Engineer: The target is a conserved domain protein from Clostridiaceae, possibly just one domain of it: MLVTELVKKIDFNDSCVNKLVYANGTVILSIDLCMWKQREYQDGASELKEVTLRFLNSANYNWDSEKREEDIDYDTIIDITCKEGTVKIVLEDEDVSVLTFECNEVQVD

The starting binder is this nanobody: QVQLVESGGGLVQAGGSLRLSCVVSGSVDKPLATGWYRQAPGKQRELVAAILKTGSTYYVDSVKGRFTISKDNAKKTVYLQMNSLKPEDTADYFCNLDYRDGGIQSVWGQGTQVTVSS

This is the structural model for those sequences.
């Protein structure tokens, strides 16, 4: 799907990232997604859902943080935005981490 | 071992108030969310209120404006303040904690009965 469609459809605020990997031009983000934040939540089937995002054919990867990507384990998602083909992901633990890269296509598992 | 112990249930007249407490014993490294659920006889368990690690809250529509969830991290306790109670609020109330330990783990308390008489 398009990254612009993803960020309109899903509210990532307050969900957690438990893993971040950048490999072979793909940014992979493993998330514990808060289902109560979603517009259509009414089922009570699950309050949290493990979701994997694969941002395909990413370029100009920039990780701005005091910690390494491999040390992400329980960081809060402040926001995921897409502006002019640039994805920006803001995470918080004790400190803020900012990830930016160019990408148009994402797979959601 | 992580355990949840609820307290504060009881018998109360309609329009009255109760405060439920859920104490977490044991160490939890990565709490994700704590919720209060209720189950009336012959009905499915339903989420009533929840609070994320960030302090963001959720309420089912039927309790909005009447119930308040809060937490005290120093006491490892989550509260449900229930005001303007109605007979329809009569149920067993359960505390739930979701946390990450290799994957998402879920632990439940034993429940505390709330009975609201007219």
């Amino acid at each position: 799907m398009l990254v612009t469609e993803l960020v309109k459809k899903i509210d990532f605020n307050d969900s957690c990232v438990n893993k971040l990997v950048y490999a072979n031009g793909t940014v992979i983000l493993s998330i514990d997604l808060c289902m109560w934040k979603q517009r259509e939540y009414q089922d009570g089937a699950s309050e949290l859902k493990e979701v994997t995002l694969r941002f395909l054919n990413s370029a100009n990867y920039n990780w701005d943080s005091e910690k390494r990507e491999e040390d992400i384990d329980y960081d809060t998602i402040i926001d995921i935005t897409c502006k002019e083909g640039t994805v920006k992901i803001v995470l918080e633990d004790e400190d803020v981490s900012v990830l930016t890269f160019e990408c148009n296509e994402v797979q959601v598992d | 071992q992580v355990q949840l112990v609820e307290s504060g249930g009881g018998l109360v007249q309609a329009g009255g108030s109760l405060r439920l407490s859920c104490v977490v014993s044991g160490s939890v490294d990565k709490p994700l969310a704590t919720g209060w659920y209720r189950q009336a006889p012959g009905k499915q368990r339903e989420l009533v209120a929840a609070i994320l690690k960030t302090g963001s809250t959720y309420y089912v529509d039927s309790v909005k404006g009447r119930f308040t969830i809060s937490k005290d991290n120093a006491k490892k306790t989550v509260y449900l303040q229930m005001n303007s109670l109605k007979p329809e609020d009569t149920a067993d109330y359960f505390c739930n904690l979701d946390y990450r330990d290799g994957g998402i783990q879920s632990v439940w308390g034993q429940g505390t009965q709330v009975t609201v008489s007219s």

How does it sit on the target?

Analyst: Every structure and outcome here is a computed prediction, with nothing measured. Numbering runs sequentially along each chain, without an antibody scheme.

The site is acidic, with hydrophobic patches. In the binder's CDR1 loop, Lys30 and Pro31 meet target Tyr74, while Leu32 lies against target Cys16, Asp32 and Leu48. CDR2 covers target Asp14 and Trp36 and reaches Tyr74 and Thr76. In CDR3, Arg100 pairs with target Asp32 and Glu50, and Asp98 sits near target Glu47.

Engineer: Should arginine in place of Pro31 be avoided?

Analyst: Yes, predicted binding drops sharply. The proline's backbone hydrogen-bonds to target Tyr74, and the mutant has no reliable pose. Proline's ring may hold CDR1 in the shape that bond needs.

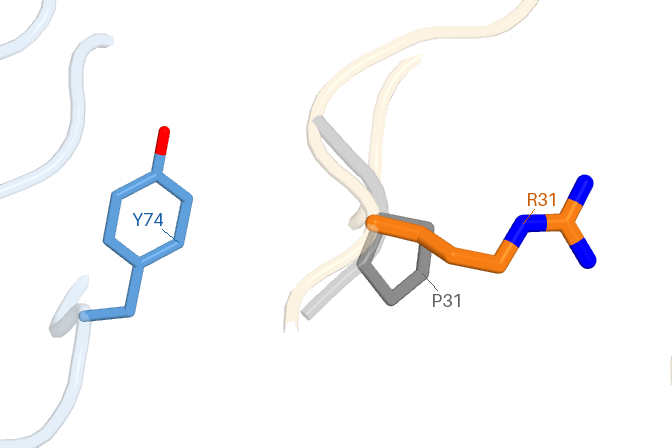
Arginine in place of Pro31 near target Tyr74, with the old side chain gray, the new one orange and the target's residues blue. Each close-up shows one of several predicted models, with close polar atoms joined by dashes; only those that persist from model to model count as bonds in the text.

Engineer: I'm thinking about phenylalanine in place of Arg100. Worth it?

Analyst: Probably not; binding is predicted to fall steeply. Arginine rests against target Asn18 and forms salt bridges with Asp32 and Glu50. An uncharged ring cannot pair with those acids, which may be why no dependable pose emerges.

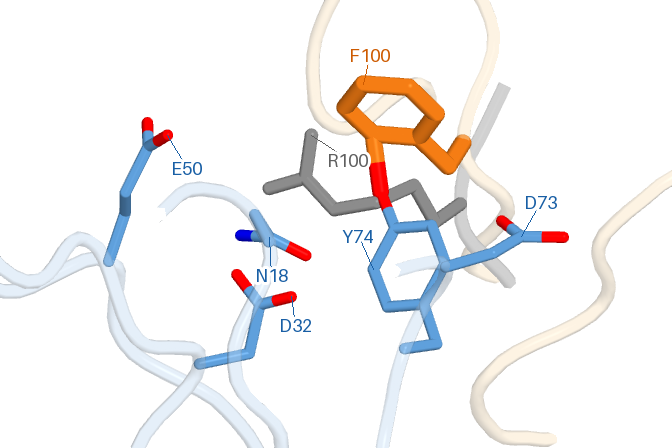
Phenylalanine in place of Arg100, with target Asn18, Asp32 and Glu50.

Engineer: Does tyrosine in place of Ala33, with arginine in place of Lys53, strengthen, weaken or preserve binding?

Analyst: Weakens it greatly, by this prediction. Ala33 in CDR1 only grazes target Trp36 and Leu48, while Lys53 in CDR2 hydrogen-bonds to target Thr76 and the Tyr74 backbone. Both replacements add bulk, but the mutant's placement is uncertain and neither can be singled out.

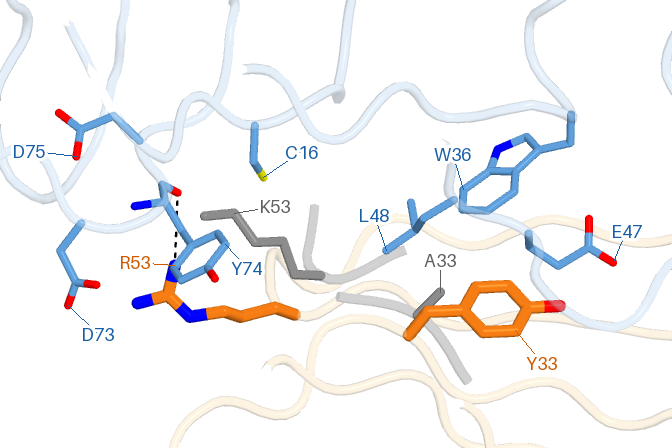
Tyrosine in place of Ala33 and arginine in place of Lys53, with target Trp36, Leu48 and Tyr74.

Engineer: Does arginine in place of Lys53, with glutamine in place of Asp98, make the binder stick better?

Analyst: No, modelled binding is much worse. Gln98 removes a negative charge near target Glu47 and hydrogen-bonds to Ser46 and the Leu48 backbone. Arg53 still touches target Tyr74 but loses lysine's hydrogen bonds, and binder Pro31 and Leu32 lose contacts too. Those losses plausibly outweigh the gains.

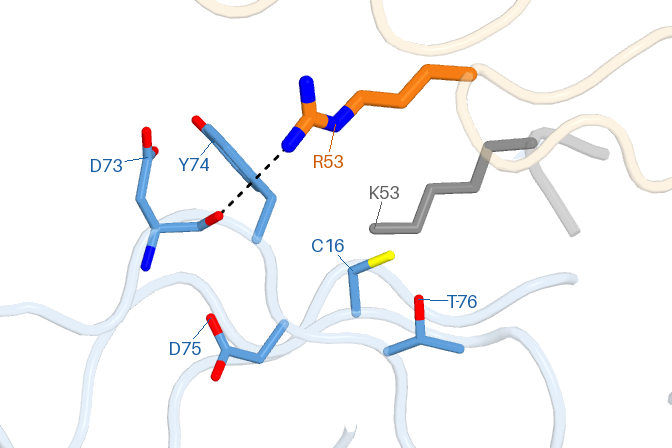
Arginine in place of Lys53, with target Cys16, Tyr74 and Thr76.

Engineer: Should methionine in place of Lys53, with asparagine in place of Arg100, be avoided?

Analyst: Yes, expected binding falls a long way, with no trustworthy pose. Methionine cannot make lysine's hydrogen bonds to target Tyr74 and Thr76, and asparagine cannot form salt bridges with Asp32 and Glu50. Each removes a positive charge facing an acidic surface, so either could be responsible.

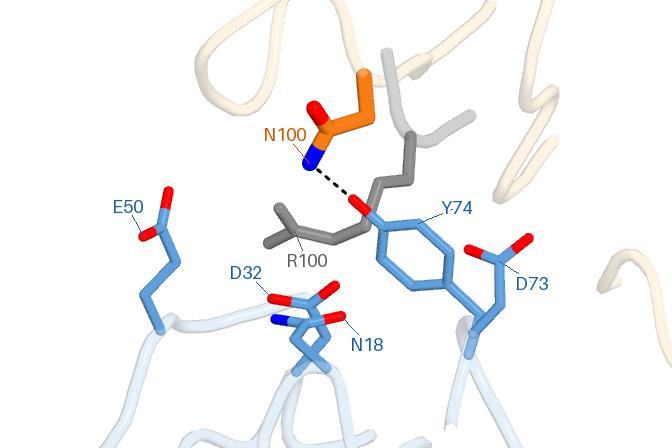
Asparagine in place of Arg100, with target Asn18, Asp32 and Glu50.

Engineer: How about serine in place of Asp29, with glutamine in place of Asp98? Worth it?

Analyst: Probably, yes. A gain in binding is predicted. Position 29 in CDR1 only brushes target Tyr74 either way. Gln98 keeps the packing against target Leu48 without setting a negative charge beside Glu47, and binder Arg100 gains a hydrogen bond to target Asn18. Reduced repulsion is a likely reason, though both replacements remove an acid and the credit cannot be divided. Both carry forward into the best design so far.

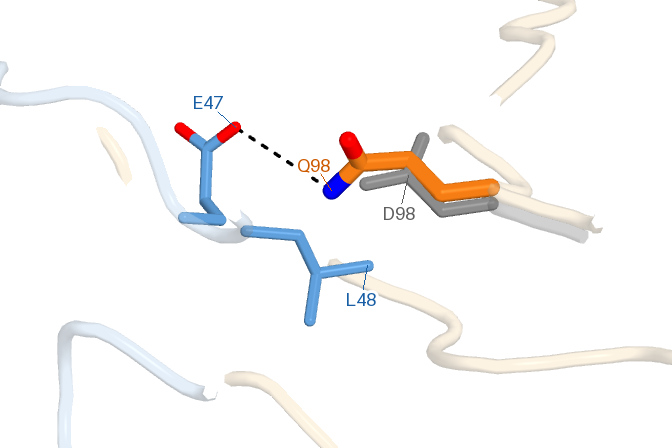
Glutamine in place of Asp98, with target Glu47 and Leu48.

Engineer: On that design, what is your estimate for glycine in place of Lys30: stronger, weaker or unchanged?

Analyst: Much weaker, as computed. Lysine forms a salt bridge with target Asp73 and leans on Tyr74, whereas glycine makes no lasting contact. Binder Pro31, Leu32 and Leu52 also lose contacts, suggesting that a more flexible CDR1 unsettles its neighbors.

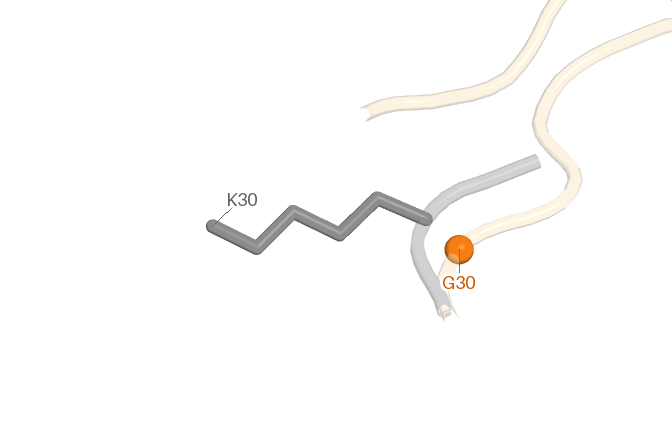
Glycine in place of Lys30, with the old binder laid onto the new pose and no target residue close enough to draw.

Engineer: Would arginine in place of Leu52, with leucine in place of Ile104, improve the binder's hold?

Analyst: No, it makes predicted binding far worse. Leu52 in CDR2 nestles against target Asp14, Cys34 and Trp36, and Ile104 in CDR3 against target Asp32, Leu48 and Glu50. A long, charged arginine may fit the first, largely hydrophobic patch poorly, but with paired replacements and no credible pose, the cause stays open.

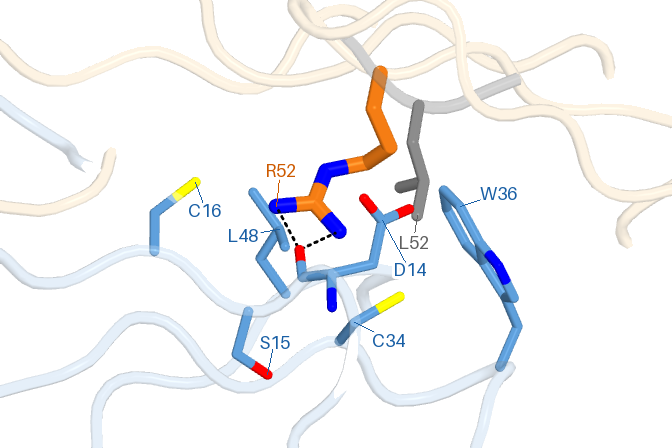
Arginine in place of Leu52, with target Asp14, Cys34 and Trp36.

Engineer: Should I avoid isoleucine in place of Leu32, with valine in place of Gly103?

Analyst: Yes, modelled binding drops heavily. Leucine touches target Cys16, Asp32, Leu48 and Tyr74, while isoleucine keeps only Leu48. In CDR3, Gly103 skims target Glu50 and valine finds no steady partner. Binder Pro31 and Lys53 also lose hydrogen bonds. Both new side chains branch next to the backbone, which could distort either loop.

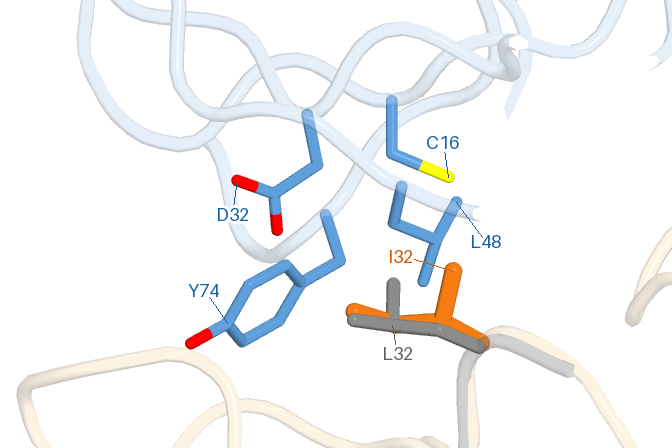
Isoleucine in place of Leu32, with target Cys16, Asp32, Leu48 and Tyr74.

Engineer: Is leucine in place of Pro31, with lysine in place of Arg100, worth making?

Analyst: Probably not; a large loss is predicted, and the pose is unresolved. Leucine gives up proline's rigidity beside target Tyr74. Lysine keeps the charge but lacks the broad, flat group with which arginine can span target Asn18, Asp32 and Glu50. Either might account for the loss.

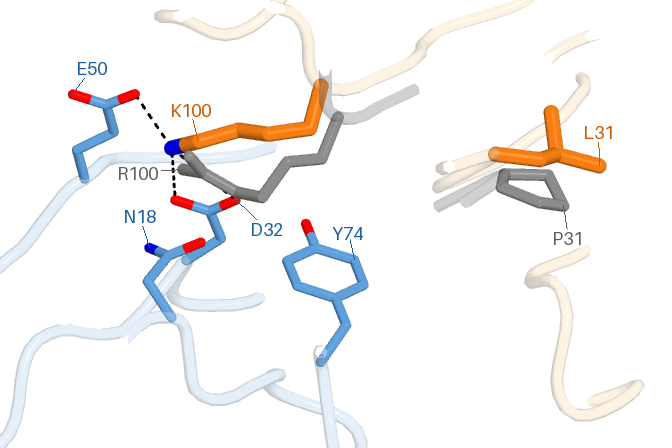
Leucine in place of Pro31 and lysine in place of Arg100, with target Asn18, Asp32, Glu50 and Tyr74.

Engineer: Could you estimate whether glutamine in place of Leu32 strengthens, weakens or preserves binding?

Analyst: Weakens it, by this prediction. Glutamine keeps the packing against target Cys16, Leu48 and Tyr74 and adds a hydrogen bond to Tyr74, but leaves Asp32. Binder Lys53 and Tyr58 lose their bonds to target Thr76 and Asp43, respectively. Burying a polar amide here may cost more than its new bond repays.

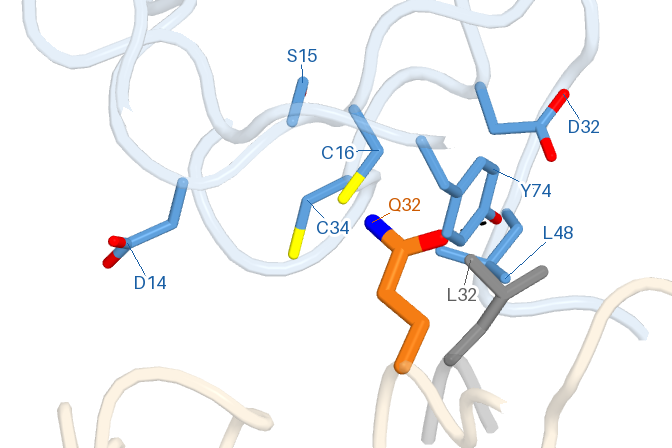
Glutamine in place of Leu32, with target Cys16, Asp32, Leu48 and Tyr74.

Engineer: Does arginine in place of Leu32, with leucine in place of Tyr58, make the binder stick better?

Analyst: No, computed binding is far worse. Arg32 gains a salt bridge with target Asp32 and a hydrogen bond to Asn18. In CDR2, Leu58 still meets target Trp36 but loses tyrosine's contact with Tyr41 and bond to Asp43. That loss, or the cost of burying arginine, may outweigh the new pairing.

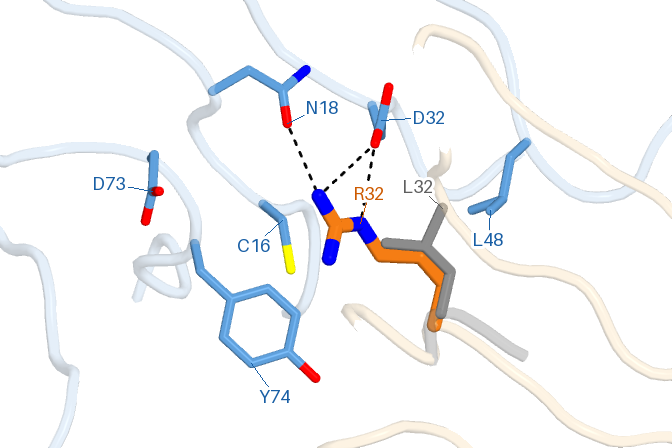
Arginine in place of Leu32, with target Cys16, Asn18, Asp32 and Leu48.

Engineer: Should tyrosine in place of Arg100 be avoided?

Analyst: Yes, predicted binding drops steeply. Arginine's links to target Asn18, Asp32 and Glu50 give way to packing against Tyr74. The binder shifts, and its Lys30 trades a salt bridge with target Asp73 for one with Asp93. As with phenylalanine, a ring seems unable to substitute for the charged anchor.

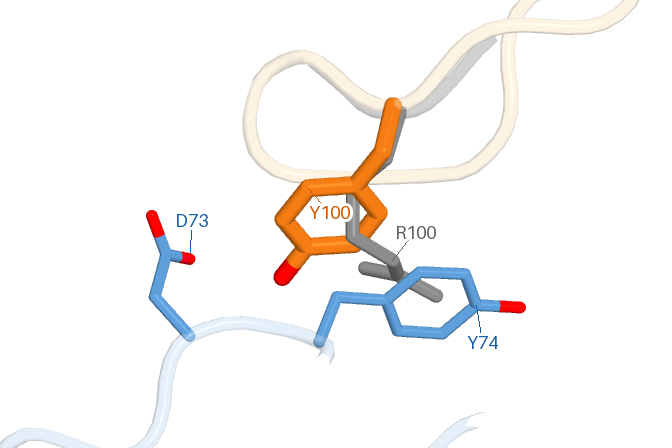
Tyrosine in place of Arg100, with target Asp73 and Tyr74 and the old binder laid onto the new pose.

Engineer: I'm considering histidine in place of Leu32. Worth it?

Analyst: Probably not; binding is expected to fall sharply. Histidine hydrogen-bonds to the backbone of target Asp14 and retains Cys16, Leu48 and Tyr74, but not Asp32. Binder Pro31 loses its bond to target Tyr74, and Lys53 its packing there. The flat, polar ring may fit leucine's space poorly.

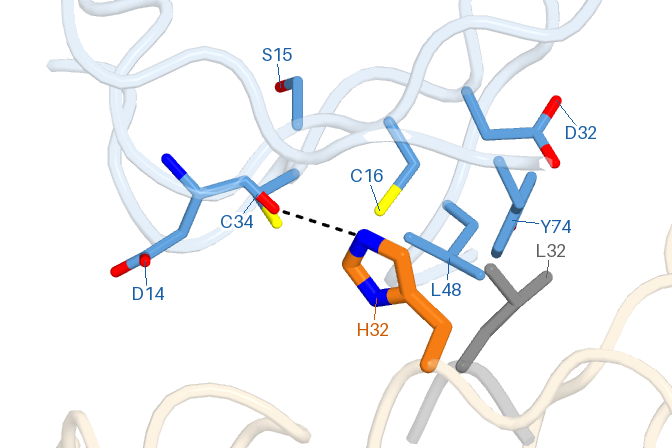
Histidine in place of Leu32, with target Asp14, Cys16, Leu48 and Tyr74.

Engineer: Does arginine in place of Lys53, on its own, strengthen, weaken or preserve binding?

Analyst: Weakens it greatly, as modelled. Arginine stays against target Tyr74 but loses the Cys16 contact and the hydrogen bonds to Thr76 and the Tyr74 backbone. Since the charge is unchanged, lysine's compact tip probably matters. This could also explain the loss in the earlier mutants carrying Arg53.

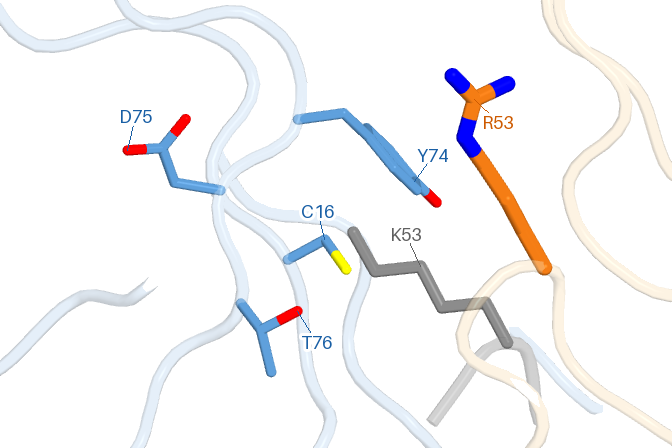
Arginine in place of Lys53, with target Cys16, Tyr74, Asp75 and Thr76.

Engineer: In your view, does serine in place of Ala33 make the binder stick better?

Analyst: Yes, it improves predicted binding greatly. Alanine hardly reaches target Trp36 and Leu48, whereas serine hydrogen-bonds to target Glu47. Its hydroxyl seems to give that acid a partner while adding little bulk. The gain comes despite binder Glu46, in the framework, now lying near the like-charged target Asp43. Ser33 joins the best design so far.

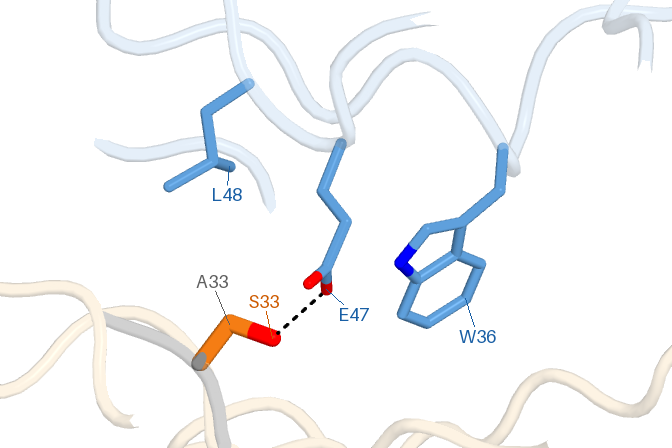
Serine in place of Ala33, with target Trp36, Glu47 and Leu48.

Engineer: From there, should threonine in place of Leu32 be avoided?

Analyst: Yes, a large drop is predicted. Threonine keeps target Leu48 and Tyr74, hydrogen-bonding to the latter, but loses Cys16 and Asp32. Binder Pro31 and Lys53 lose hydrogen bonds as well. Threonine is probably too short and polar to fill leucine's place.

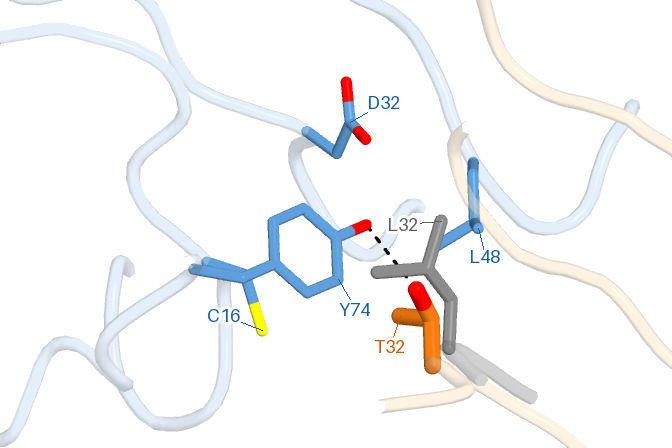
Threonine in place of Leu32, with target Cys16, Asp32, Leu48 and Tyr74.

Engineer: What about threonine in place of Ser29? Worth it?

Analyst: Not for binding; little change is expected. Both side chains make only glancing contact with target Tyr74, so the extra methyl group apparently has little to act on. Serine stays.

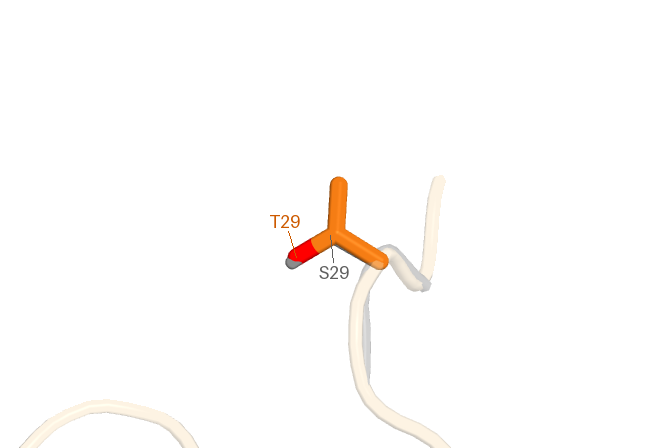
Threonine in place of Ser29, with no target residue close enough to draw.

Engineer: What is your estimate for leucine in place of Gln98: stronger, weaker or unchanged?

Analyst: Far weaker, by this prediction. In the best design so far, glutamine hydrogen-bonds to target Glu47 and lies against Glu47 and Leu48. Leucine keeps the packing without the bond, and binder Tyr37 stops packing against that acid. New contacts with target Gly44 do not appear to compensate. A neutral, polar side chain seems to suit this spot better than an acid or a hydrocarbon.

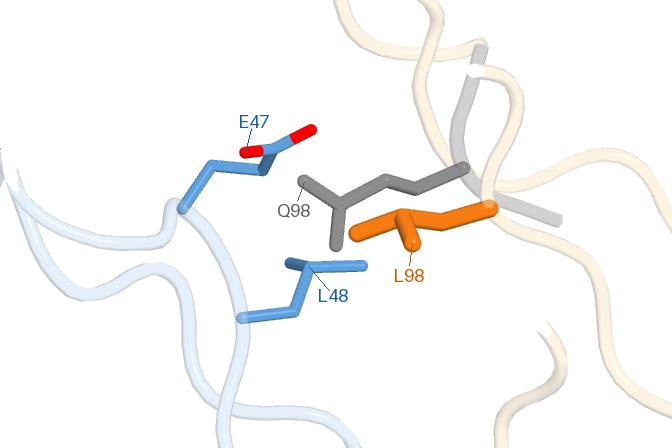
Leucine in place of Gln98, with target Glu47 and Leu48.

Engineer: Which design comes out best overall?

Analyst: The one with serine in place of Asp29, serine in place of Ala33 and glutamine in place of Asp98. It is predicted to bind far better than the start, with a confidently modelled interface: QVQLVESGGGLVQAGGSLRLSCVVSGSVSKPLSTGWYRQAPGKQRELVAAILKTGSTYYVDSVKGRFTISKDNAKKTVYLQMNSLKPEDTADYFCNLQYRDGGIQSVWGQGTQVTVSS

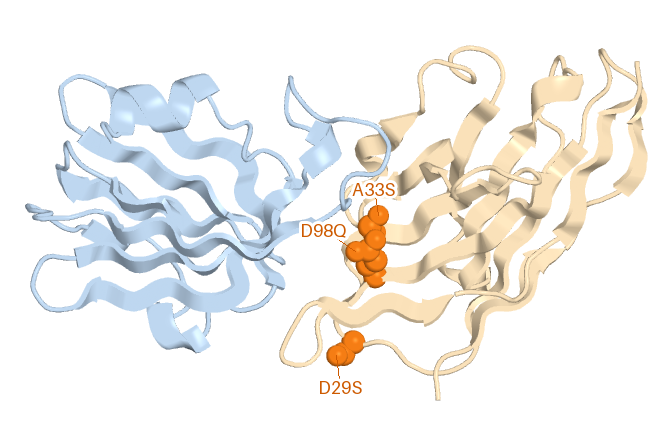
The whole final complex, with the target pale blue, the binder pale orange, and binder Ser29, Ser33 and Gln98 as orange spheres.

Engineer: So what does this target want from a binder?

Analyst: The predictions favor precisely placed positive charges: Lys30 at target Asp73, Lys53 at target Tyr74 and Thr76, and Arg100 across target Asn18, Asp32 and Glu50. They favor leucine at binder position 32, against target Cys16, Leu48 and Tyr74, and neutral hydrogen-bond donors, Ser33 and Gln98, around target Glu47. Position 29 accepts serine or threonine. Binder Leu52 and Tyr58 cover target Trp36, and Ile104 meets target Leu48, though none of these binder residues is changed alone.

They argue against aromatic rings at 100, arginine at 31 or 53, glycine at 30, polar side chains at 32 and leucine at 98. They also favor keeping the backbone bond from binder Pro31 to target Tyr74, which many weaker mutants lose even as they gain new contacts.